A phenylalanine sits on one strand of this target, just past a short loop carrying two aspartates. The target is a secreted protein, and the binder set against this patch was a nanobody of 120 residues, changed by a script one mutant at a time. Nothing was tested at the bench: all structures and effects on binding are a model's predictions.

The target sequence: MRMRRSLAAGLGAVTLLLALPASPASAADGEFRYRYVGTGGINLNGRLTDPESGVCIDIPETEGNNFPALAPQNLTDSAATVFLEAHCDGDVFFVMPPGRRLGDRLRFRSVVFS

The starting nanobody: QVKLQQSGGGLVQPGGSLRLSCAASESLSNFLLAGWYRQAPGNQRELVATISRKGDRYYADSVKGRFTISRDNAKNTVYLQMNNLEPGDTAVYYCNLIRRTGSKQISIYWGQGTQVTVSS

Backbone model:
Amino acid sequence: MRMRRSLAAGLGAVTLLLALPASPASAADGEFRYRYVGTGGINLNGRLTDPESGVCIDIPETEGNNFPALAPQNLTDSAATVFLEAHCDGDVFFVMPPGRRLGDRLRFRSVVFS
Amino acid sequence: QVKLQQSGGGLVQPGGSLRLSCAASESLSNFLLAGWYRQAPGNQRELVATISRKGDRYYADSVKGRFTISRDNAKNTVYLQMNNLEPGDTAVYYCNLIRRTGSKQISIYWGQGTQVTVSS
Repeated sequence: MRMRRSLAAGLGAVTLLLALPASPASAADGEFRYRYVGTGGINLNGRLTDPESGVCIDIPETEGNNFPALAPQNLTDSAATVFLEAHCDGDVFFVMPPGRRLGDRLRFRSVVFS
Repeated sequence: QVKLQQSGGGLVQPGGSLRLSCAASESLSNFLLAGWYRQAPGNQRELVATISRKGDRYYADSVKGRFTISRDNAKNTVYLQMNNLEPGDTAVYYCNLIRRTGSKQISIYWGQGTQVTVSS
């Protein structure tokens, strides 16, 4: 895994880019899996493959008036912080280390990998 | 603008203890999550511990019972107390802080790393 240097290169507090100017944003390696509610109320499987680190990712199947996703599984090499609200908003969130699986009671609409 | 100053690492014998510090340049209440990570040569960076603004703590299985994460809001400092250290704990340790910086915006701030070496 590449180590990302984010602080000492003069990055400001308002940027999501924590990498140095010459380094691209790193990505989590692996899959982040979840279930979402599809048409007819049926739970379906979703996933993010090699998701970008350090940015808020809205779960696409939860956009608009759709229900939140549930049952996340962090099969990446990075920590995942899942948020109930979209846009990594609000104070309801849970940190999932690599390999962590959570049940149907955890509901979320967004995630950030670190 | 947000700066994290790490300190407290070094060389220690097995069974020893160290306390790592991560001092933030602004109030810890501005951050929703603080964490400690470590990376040994040739290995992936791994999560060691986190503490949320509300005080909820997580520990990796490999350090549970030996390491304690804490915060001191008056000093704007996050700590990692490491007890009963083993050679497998040898790594560069990084702290981070996570906050919202706007609608749909997350910022993650990392310290520059502190070497911990456990060797007889």

Residues are numbered sequentially along each chain, not by an antibody scheme. In the starting model, the nanobody's CDR1 and CDR2 loops gathered around that phenylalanine, the target's Phe93, while CDR3 reached from the acidic loop to the target's C-terminal Ser114. Each mutant was built on, and compared with, the best design so far, called the parent sequence.

The first mutant was Leu33Gln+Ile108Asn. The nanobody's Leu33, in CDR1, had rested against the target's Val95, and Ile108, in CDR3, against Gly54 and Ser114. Our model suggests that the pair greatly hindered recognition of the target. No reliable docking emerged, and the starting design remained the parent sequence. Replacing two greasy side chains with amides probably made these surfaces costlier to bury, though either mutation could have been responsible.

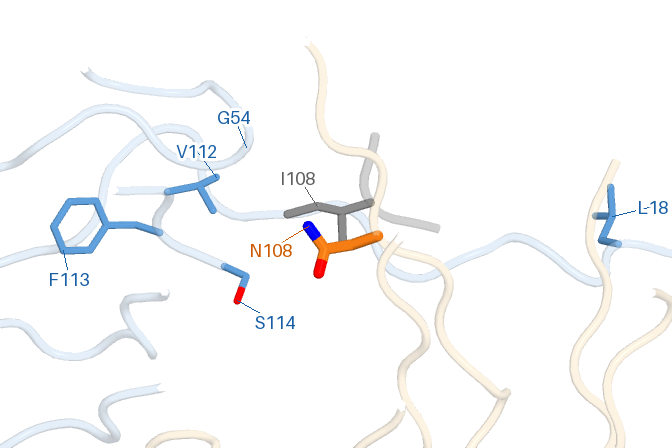
Ile108Asn near the target's Gly54, Val112 and Ser114, with the old side chain in gray, the new one in orange and target residues in blue. Here and below, any dashes link polar atoms that lie close in one sampled model; the text goes by what most predictions agree on, which may be fewer bonds.

Next came Arg53Asn+Arg99Ile. In CDR2, Arg53 had formed a salt bridge with the target's Asp91, while Arg99 in CDR3 had no lasting contact. The thing to know about this pair is that it was predicted to strengthen the interaction greatly, and it became the parent sequence. Asn53 only grazed the target's Phe93 and Ile99 made no consistent contact, but the whole nanobody shifted. Its framework Tyr37 gained hydrogen bonds to the backbone of Ala79 and Ser114, and its Leu47 settled against Ala79, while its Leu32 left Phe93. The new seating may have been worth more than the salt bridge, but neither mutation can be credited alone.

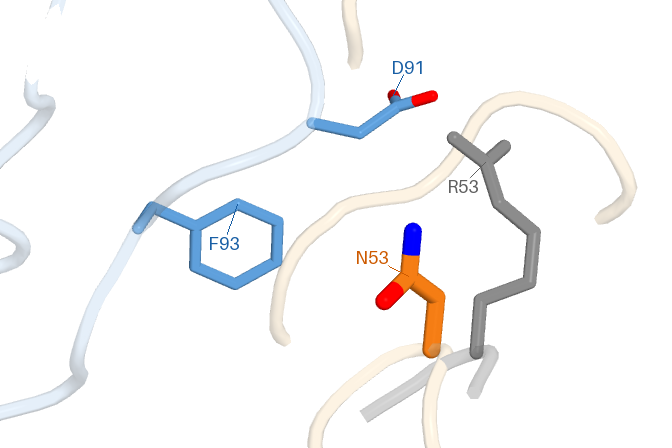
Arg53Asn beside the target's Asp91 and Phe93.

In Leu32Arg+Ile108Thr, the outgoing CDR1 leucine had leaned on the target's Phe83, and the isoleucine on Gly54 and Ser114. The combination was predicted to weaken binding severely. The model could not place it with confidence, and it was dropped. A charge beside an aromatic patch and a smaller, more polar residue at 108 could each have spoiled the packing.

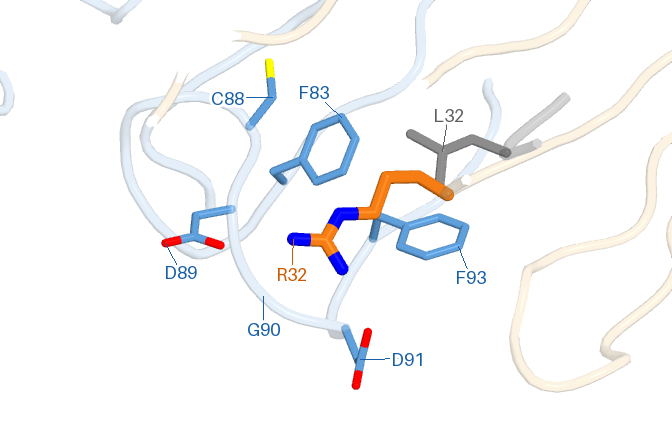
Leu32Arg with the target's Phe83, Phe93 and the loop from Cys88 to Asp91.

Lys54Ser changed a CDR2 lysine that had lain against the target's Phe93 and hydrogen-bonded to the backbone of Asp91. The model suggested that it sharply hindered recognition, so the parent sequence stayed. Ser54 kept neither contact, and although the nanobody's Leu32 returned to Phe93, its Leu47 lost the target's Pro97. Lysine can lay its carbon chain along a ring and still reach a backbone oxygen with its amine, and serine was probably too short for either job.

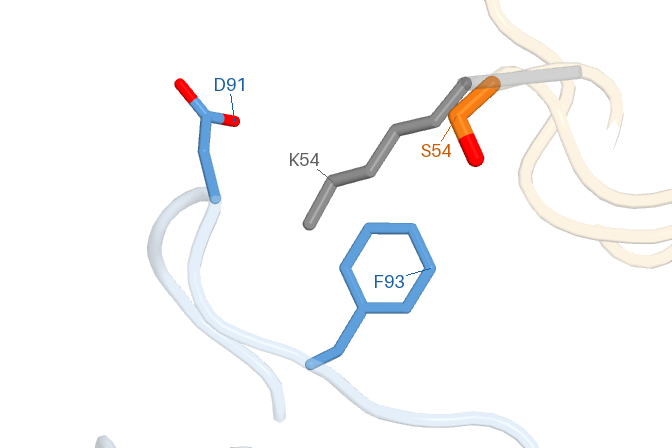
Lys54Ser next to the target's Asp91 and Phe93.

Leu32Arg+Ile98Val altered the leucine touching the target's Phe83 and a CDR3 isoleucine touching Ser114. What matters about this mutant is that its predicted interaction was far weaker. It had no dependable bound position and was set aside. Arg32 had now appeared in two such mutants, which made it a suspect, although it was never tested by itself.

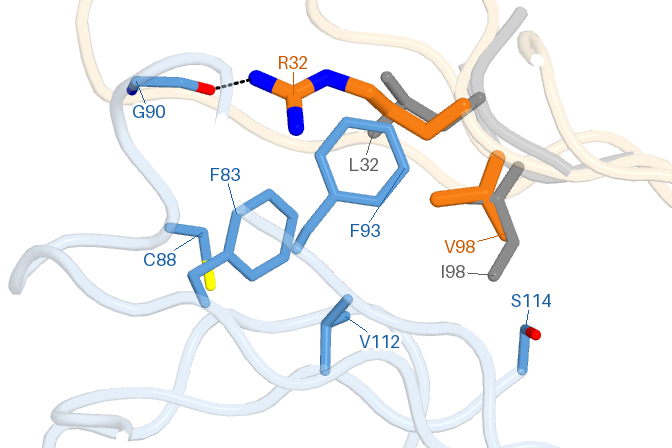
Leu32Arg and Ile98Val with the target's Phe83, Phe93, Val112 and Ser114.

Leu33Val shortened the CDR1 side chain resting on the target's Val95. It left predicted binding about unchanged and was not carried forward. Val33 still met Val95. Elsewhere, the nanobody's Leu32 and Ile106 picked up Phe93 and Val112, while its Tyr37 and Ile98 lost contacts with Ser114 and its Leu47 left Ala79. A smaller hydrophobic residue seemed adequate here, with gains and losses roughly cancelling.

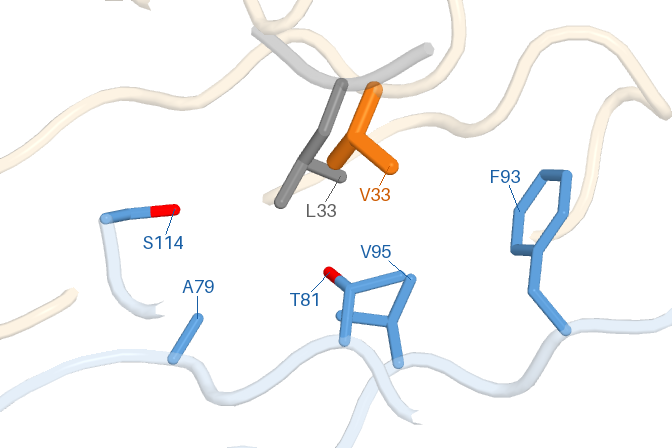
Leu33Val near the target's Thr81, Phe93 and Val95.

Lys54Phe+Tyr58Phe replaced two CDR2 residues: the lysine bridging the target's Phe93 and Asp91 backbone, and a tyrosine lying against Pro97. Our model suggests that together they badly hindered recognition, and neither was kept. Phe54 still touched Phe93 and Phe58 still touched Pro97, but the hydrogen bond to Asp91 was gone. So were the framework contacts from Tyr37 to the Ser114 backbone, Leu47 to Ala79 and Tyr94 to Pro24. Ring packing apparently could not make up for the polar groups removed.

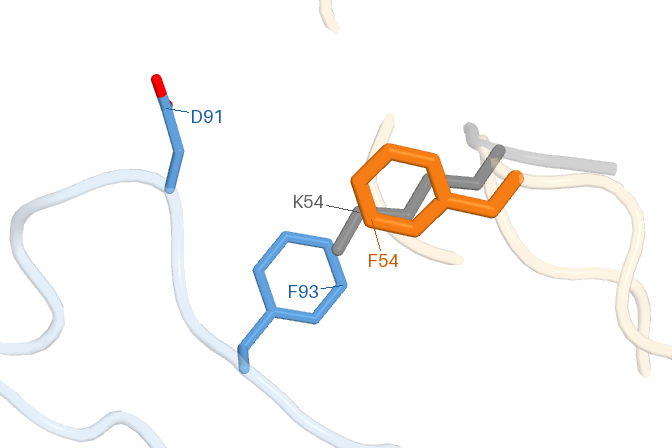
Lys54Phe alongside the target's Asp91 and Phe93.

Arg100Asp+Ile108Pro fell entirely within CDR3. Arg100 had hydrogen-bonded to the backbone of the target's Cys88 and Gly90, and Ile108 had covered Gly54 and Ser114. The main point about this pair is that it was expected to weaken the interaction drastically. No convincing complex formed, and it was discarded. Aspartate cannot donate arginine's hydrogen bonds and would bring negative charge to an acidic loop, while proline may have distorted CDR3.

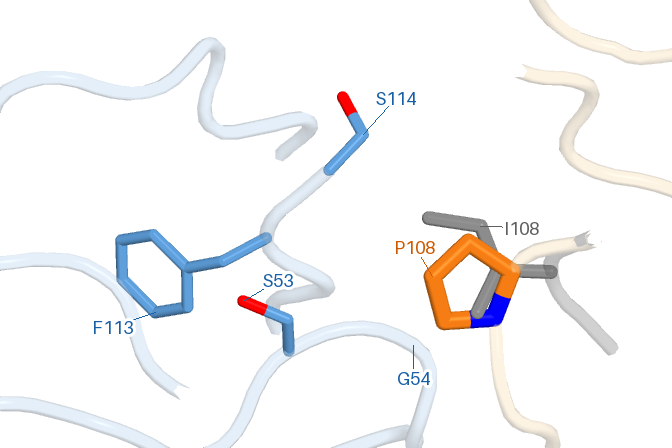
Ile108Pro, laid onto the parent sequence's pose, with the target's Ser53, Gly54, Phe113 and Ser114.

Ser107Thr added a methyl group to a CDR3 serine that had only brushed the target's Gly54. It weakened predicted binding and was not kept. Thr107 held no regular contact, and the nanobody's Tyr94 lost the target's Pro24. These small changes do not really explain the result.

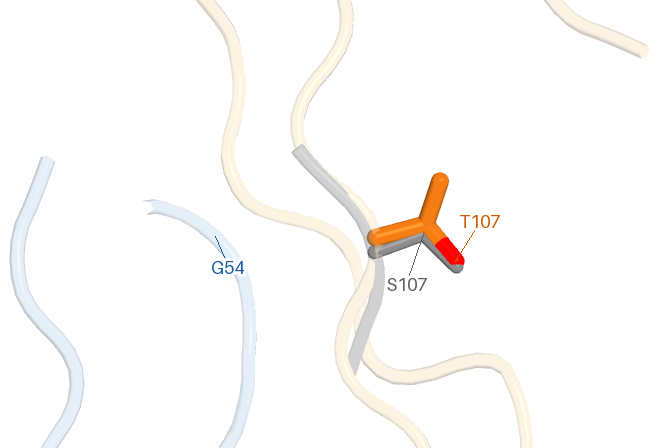
Ser107Thr near the target's Gly54.

Tyr58Arg+Lys104Ser exchanged the tyrosine on the target's Pro97 and a CDR3 lysine resting on His87. The model indicated that this strongly hindered recognition. It gave no trustworthy placement, and the parent sequence stood. Aromatic rings stack well on proline, so losing the tyrosine was a plausible cause, but this mutant could not separate the two mutations.

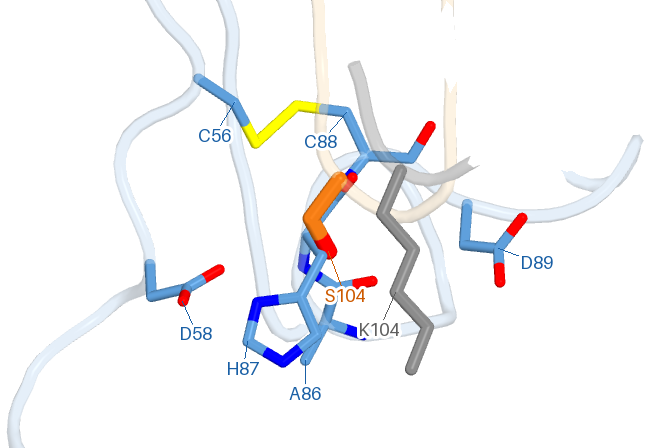
Lys104Ser, laid onto the parent sequence's pose, near the target's His87, Cys88 and Asp89.

Lys54Val put a short, branched side chain where the lysine had reached the target's Phe93 and Asp91. The thing to know about it is that the modelled interaction was much weaker, and it was dropped. Val54 made no lasting contact. The nanobody's Leu32 regained Phe93, but its Tyr37 and Leu47 lost Ala79 and its Tyr94 lost Pro24. With serine and phenylalanine in mind, this position appeared to need both length and a hydrogen-bond donor.

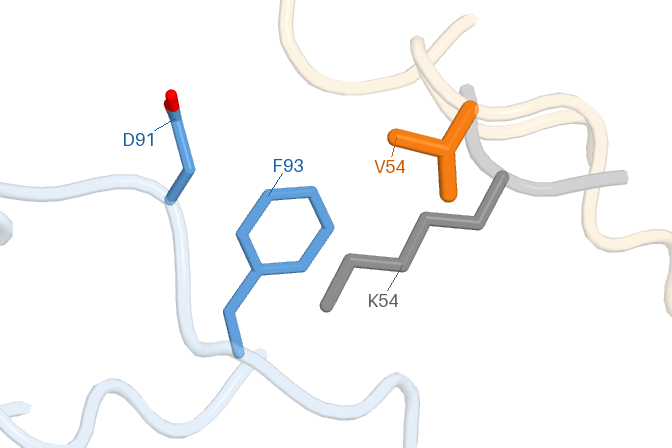
Lys54Val with the target's Asp91 and Phe93.

Tyr58Phe, now alone, removed the hydroxyl from the ring on the target's Pro97. It was predicted to weaken binding and went no further. Phe58 stayed on Pro97, and only the contact between the nanobody's Tyr94 and the target's Pro24 disappeared, so the value of the hydroxyl remained unexplained. The loss was milder than with Lys54Phe+Tyr58Phe, implying that Lys54Phe had added a cost of its own.

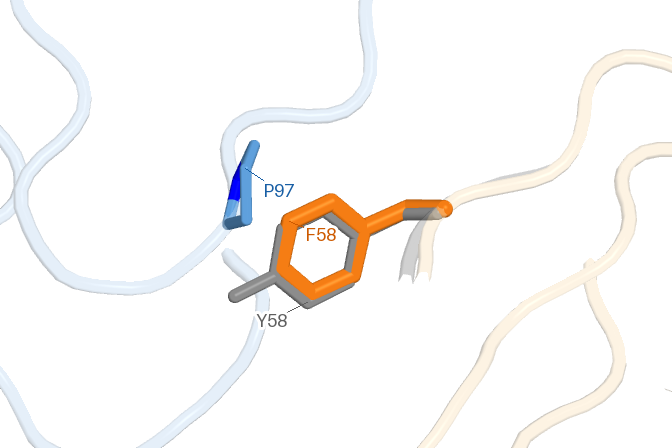
Tyr58Phe against the target's Pro97.

Ser52Asp changed a CDR2 serine that had no consistent target contact in the parent sequence. Our model suggests that it enhanced recognition, and this mutant became the new parent sequence. Asp52 lay against the target's Phe93, while the nanobody's Leu32 slipped back from Phe83. Aspartate is an unusual partner for an aromatic ring. Its extra bulk may have filled a gap, or it may have steadied CDR2.

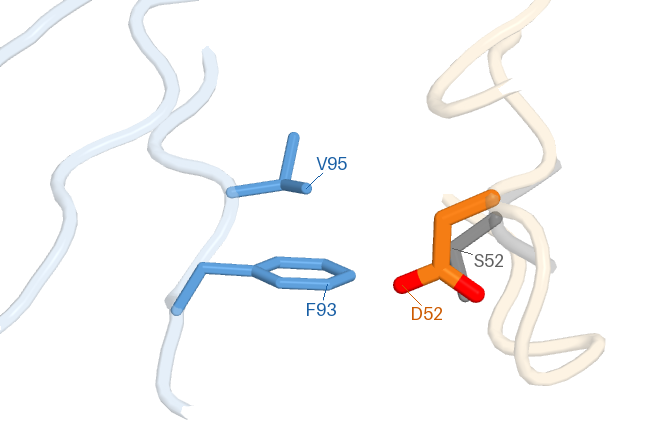
Ser52Asp beside the target's Phe93 and Val95.

Leu32Ile+Ile98Leu swapped two side chains for their isomers. Leu32 had by now been only skimming the target's Phe83, and Ile98 had been touching Ser114. What stands out about the pair is that it strengthened the predicted interaction, and both mutations joined the parent sequence. Ile32 nestled against Phe83 and Phe93, while Leu98 reached Val112 as well as Ser114. Moving the branch points probably improved the hydrophobic fit, though each mutation's share is unknown.

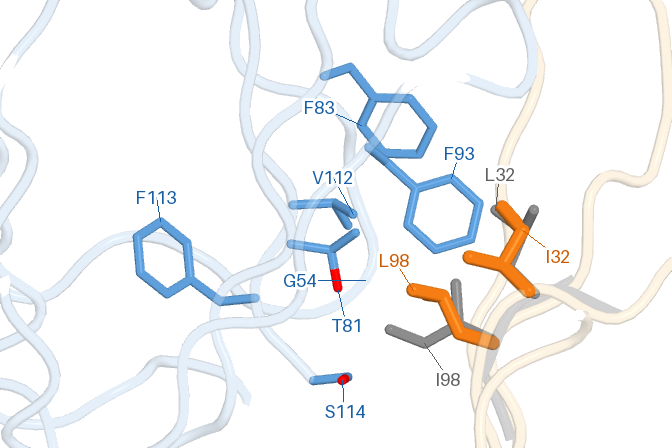
Leu32Ile and Ile98Leu with the target's Phe83, Phe93, Val112 and Ser114.

Leu33Val+Lys54Phe revisited the leucine on the target's Val95 and the lysine on Phe93 and Asp91. It weakened computed binding substantially and was left behind. Val33 kept Val95 and Phe54 kept Phe93, but the hydrogen bond to Asp91 vanished. The nanobody's Asp52 and Asn53 came off Phe93 and its Leu98 off Ser114, although its Lys104 gained Asp89. Since Leu33Val had been about neutral in an earlier parent sequence, Lys54Phe was the likelier cause.

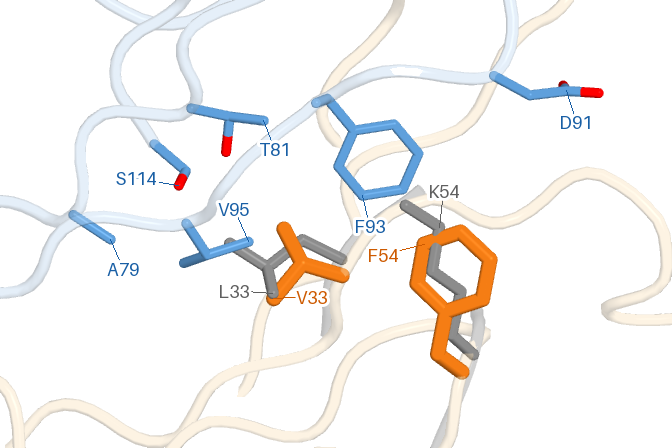
Leu33Val and Lys54Phe with the target's Asp91, Phe93 and Val95.

Lys104Ser, by itself, shortened the CDR3 residue lying on the target's His87. The model suggested that it had little effect on recognition, and the parent sequence was retained. Ser104 hydrogen-bonded to the target's Asp89 through both backbone and side chain, seemingly a fair trade for His87. This pointed to Tyr58Arg as the probable trouble in Tyr58Arg+Lys104Ser, though the parent sequence had changed since then.

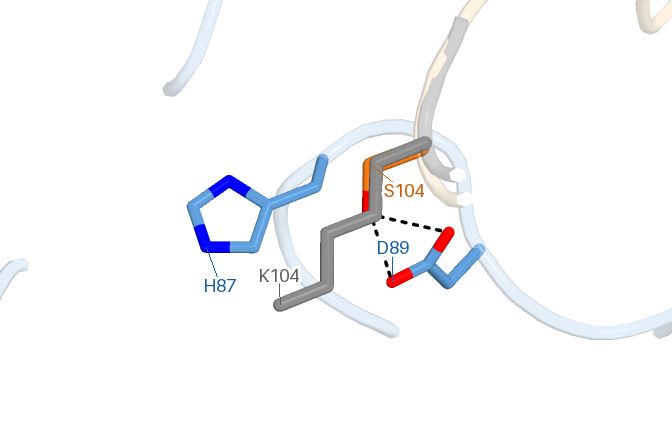
Lys104Ser near the target's His87 and Asp89.

The best design overall carried Leu32Ile+Ser52Asp+Arg53Asn+Ile98Leu+Arg99Ile. It was predicted to bind far better than the starting nanobody, with a confidently modelled interface.

Its sequence: QVKLQQSGGGLVQPGGSLRLSCAASESLSNFILAGWYRQAPGNQRELVATIDNKGDRYYADSVKGRFTISRDNAKNTVYLQMNNLEPGDTAVYYCNLLIRTGSKQISIYWGQGTQVTVSS

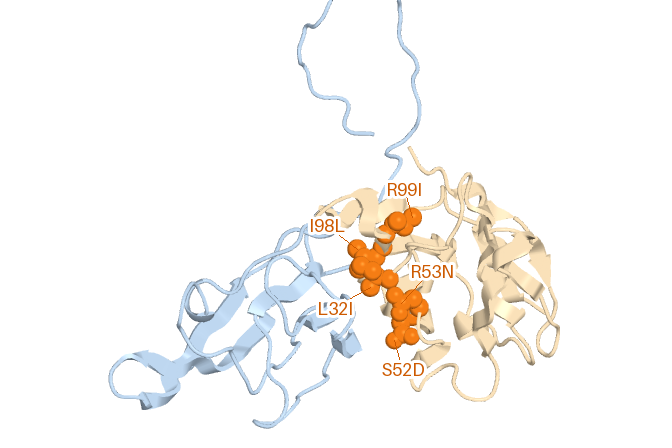
The final complex, with the target in pale blue, the nanobody in pale orange and the side chains that differ from the start as orange spheres.

The predictions favor a binder that surrounds the target's Phe93 and covers the neighboring strands with aliphatic side chains. On the nanobody, that meant Ile32 on Phe83 and Phe93, leucine or valine at 33 on Val95, and Leu98, Ile106 and Ile108 around Val112, Ser114 and Gly54. Asp52 and Asn53 completed the rim around Phe93, and tyrosine was preferred at 58, over Pro97.

At the target's acidic loop, the favored design used long donors that reach the backbone: Lys54 to Asp91, and Arg100 to Cys88 and Gly90. A salt bridge from position 53 was dispensable, and 104 accepted lysine or serine. The framework contributed too, with Tyr37 bonding to the backbone of the target's Ala79 and Ser114, Leu47 lying on Ala79, Pro97 and Pro98, and Arg45 pairing with Asp77.

The predictions argue most clearly against replacing Lys54, and more mildly against Phe58 or Thr107. They also discourage arginine at 32 or 58, glutamine at 33, aspartate at 100, and polar residues or proline at 108, though those were only ever tried alongside another mutation.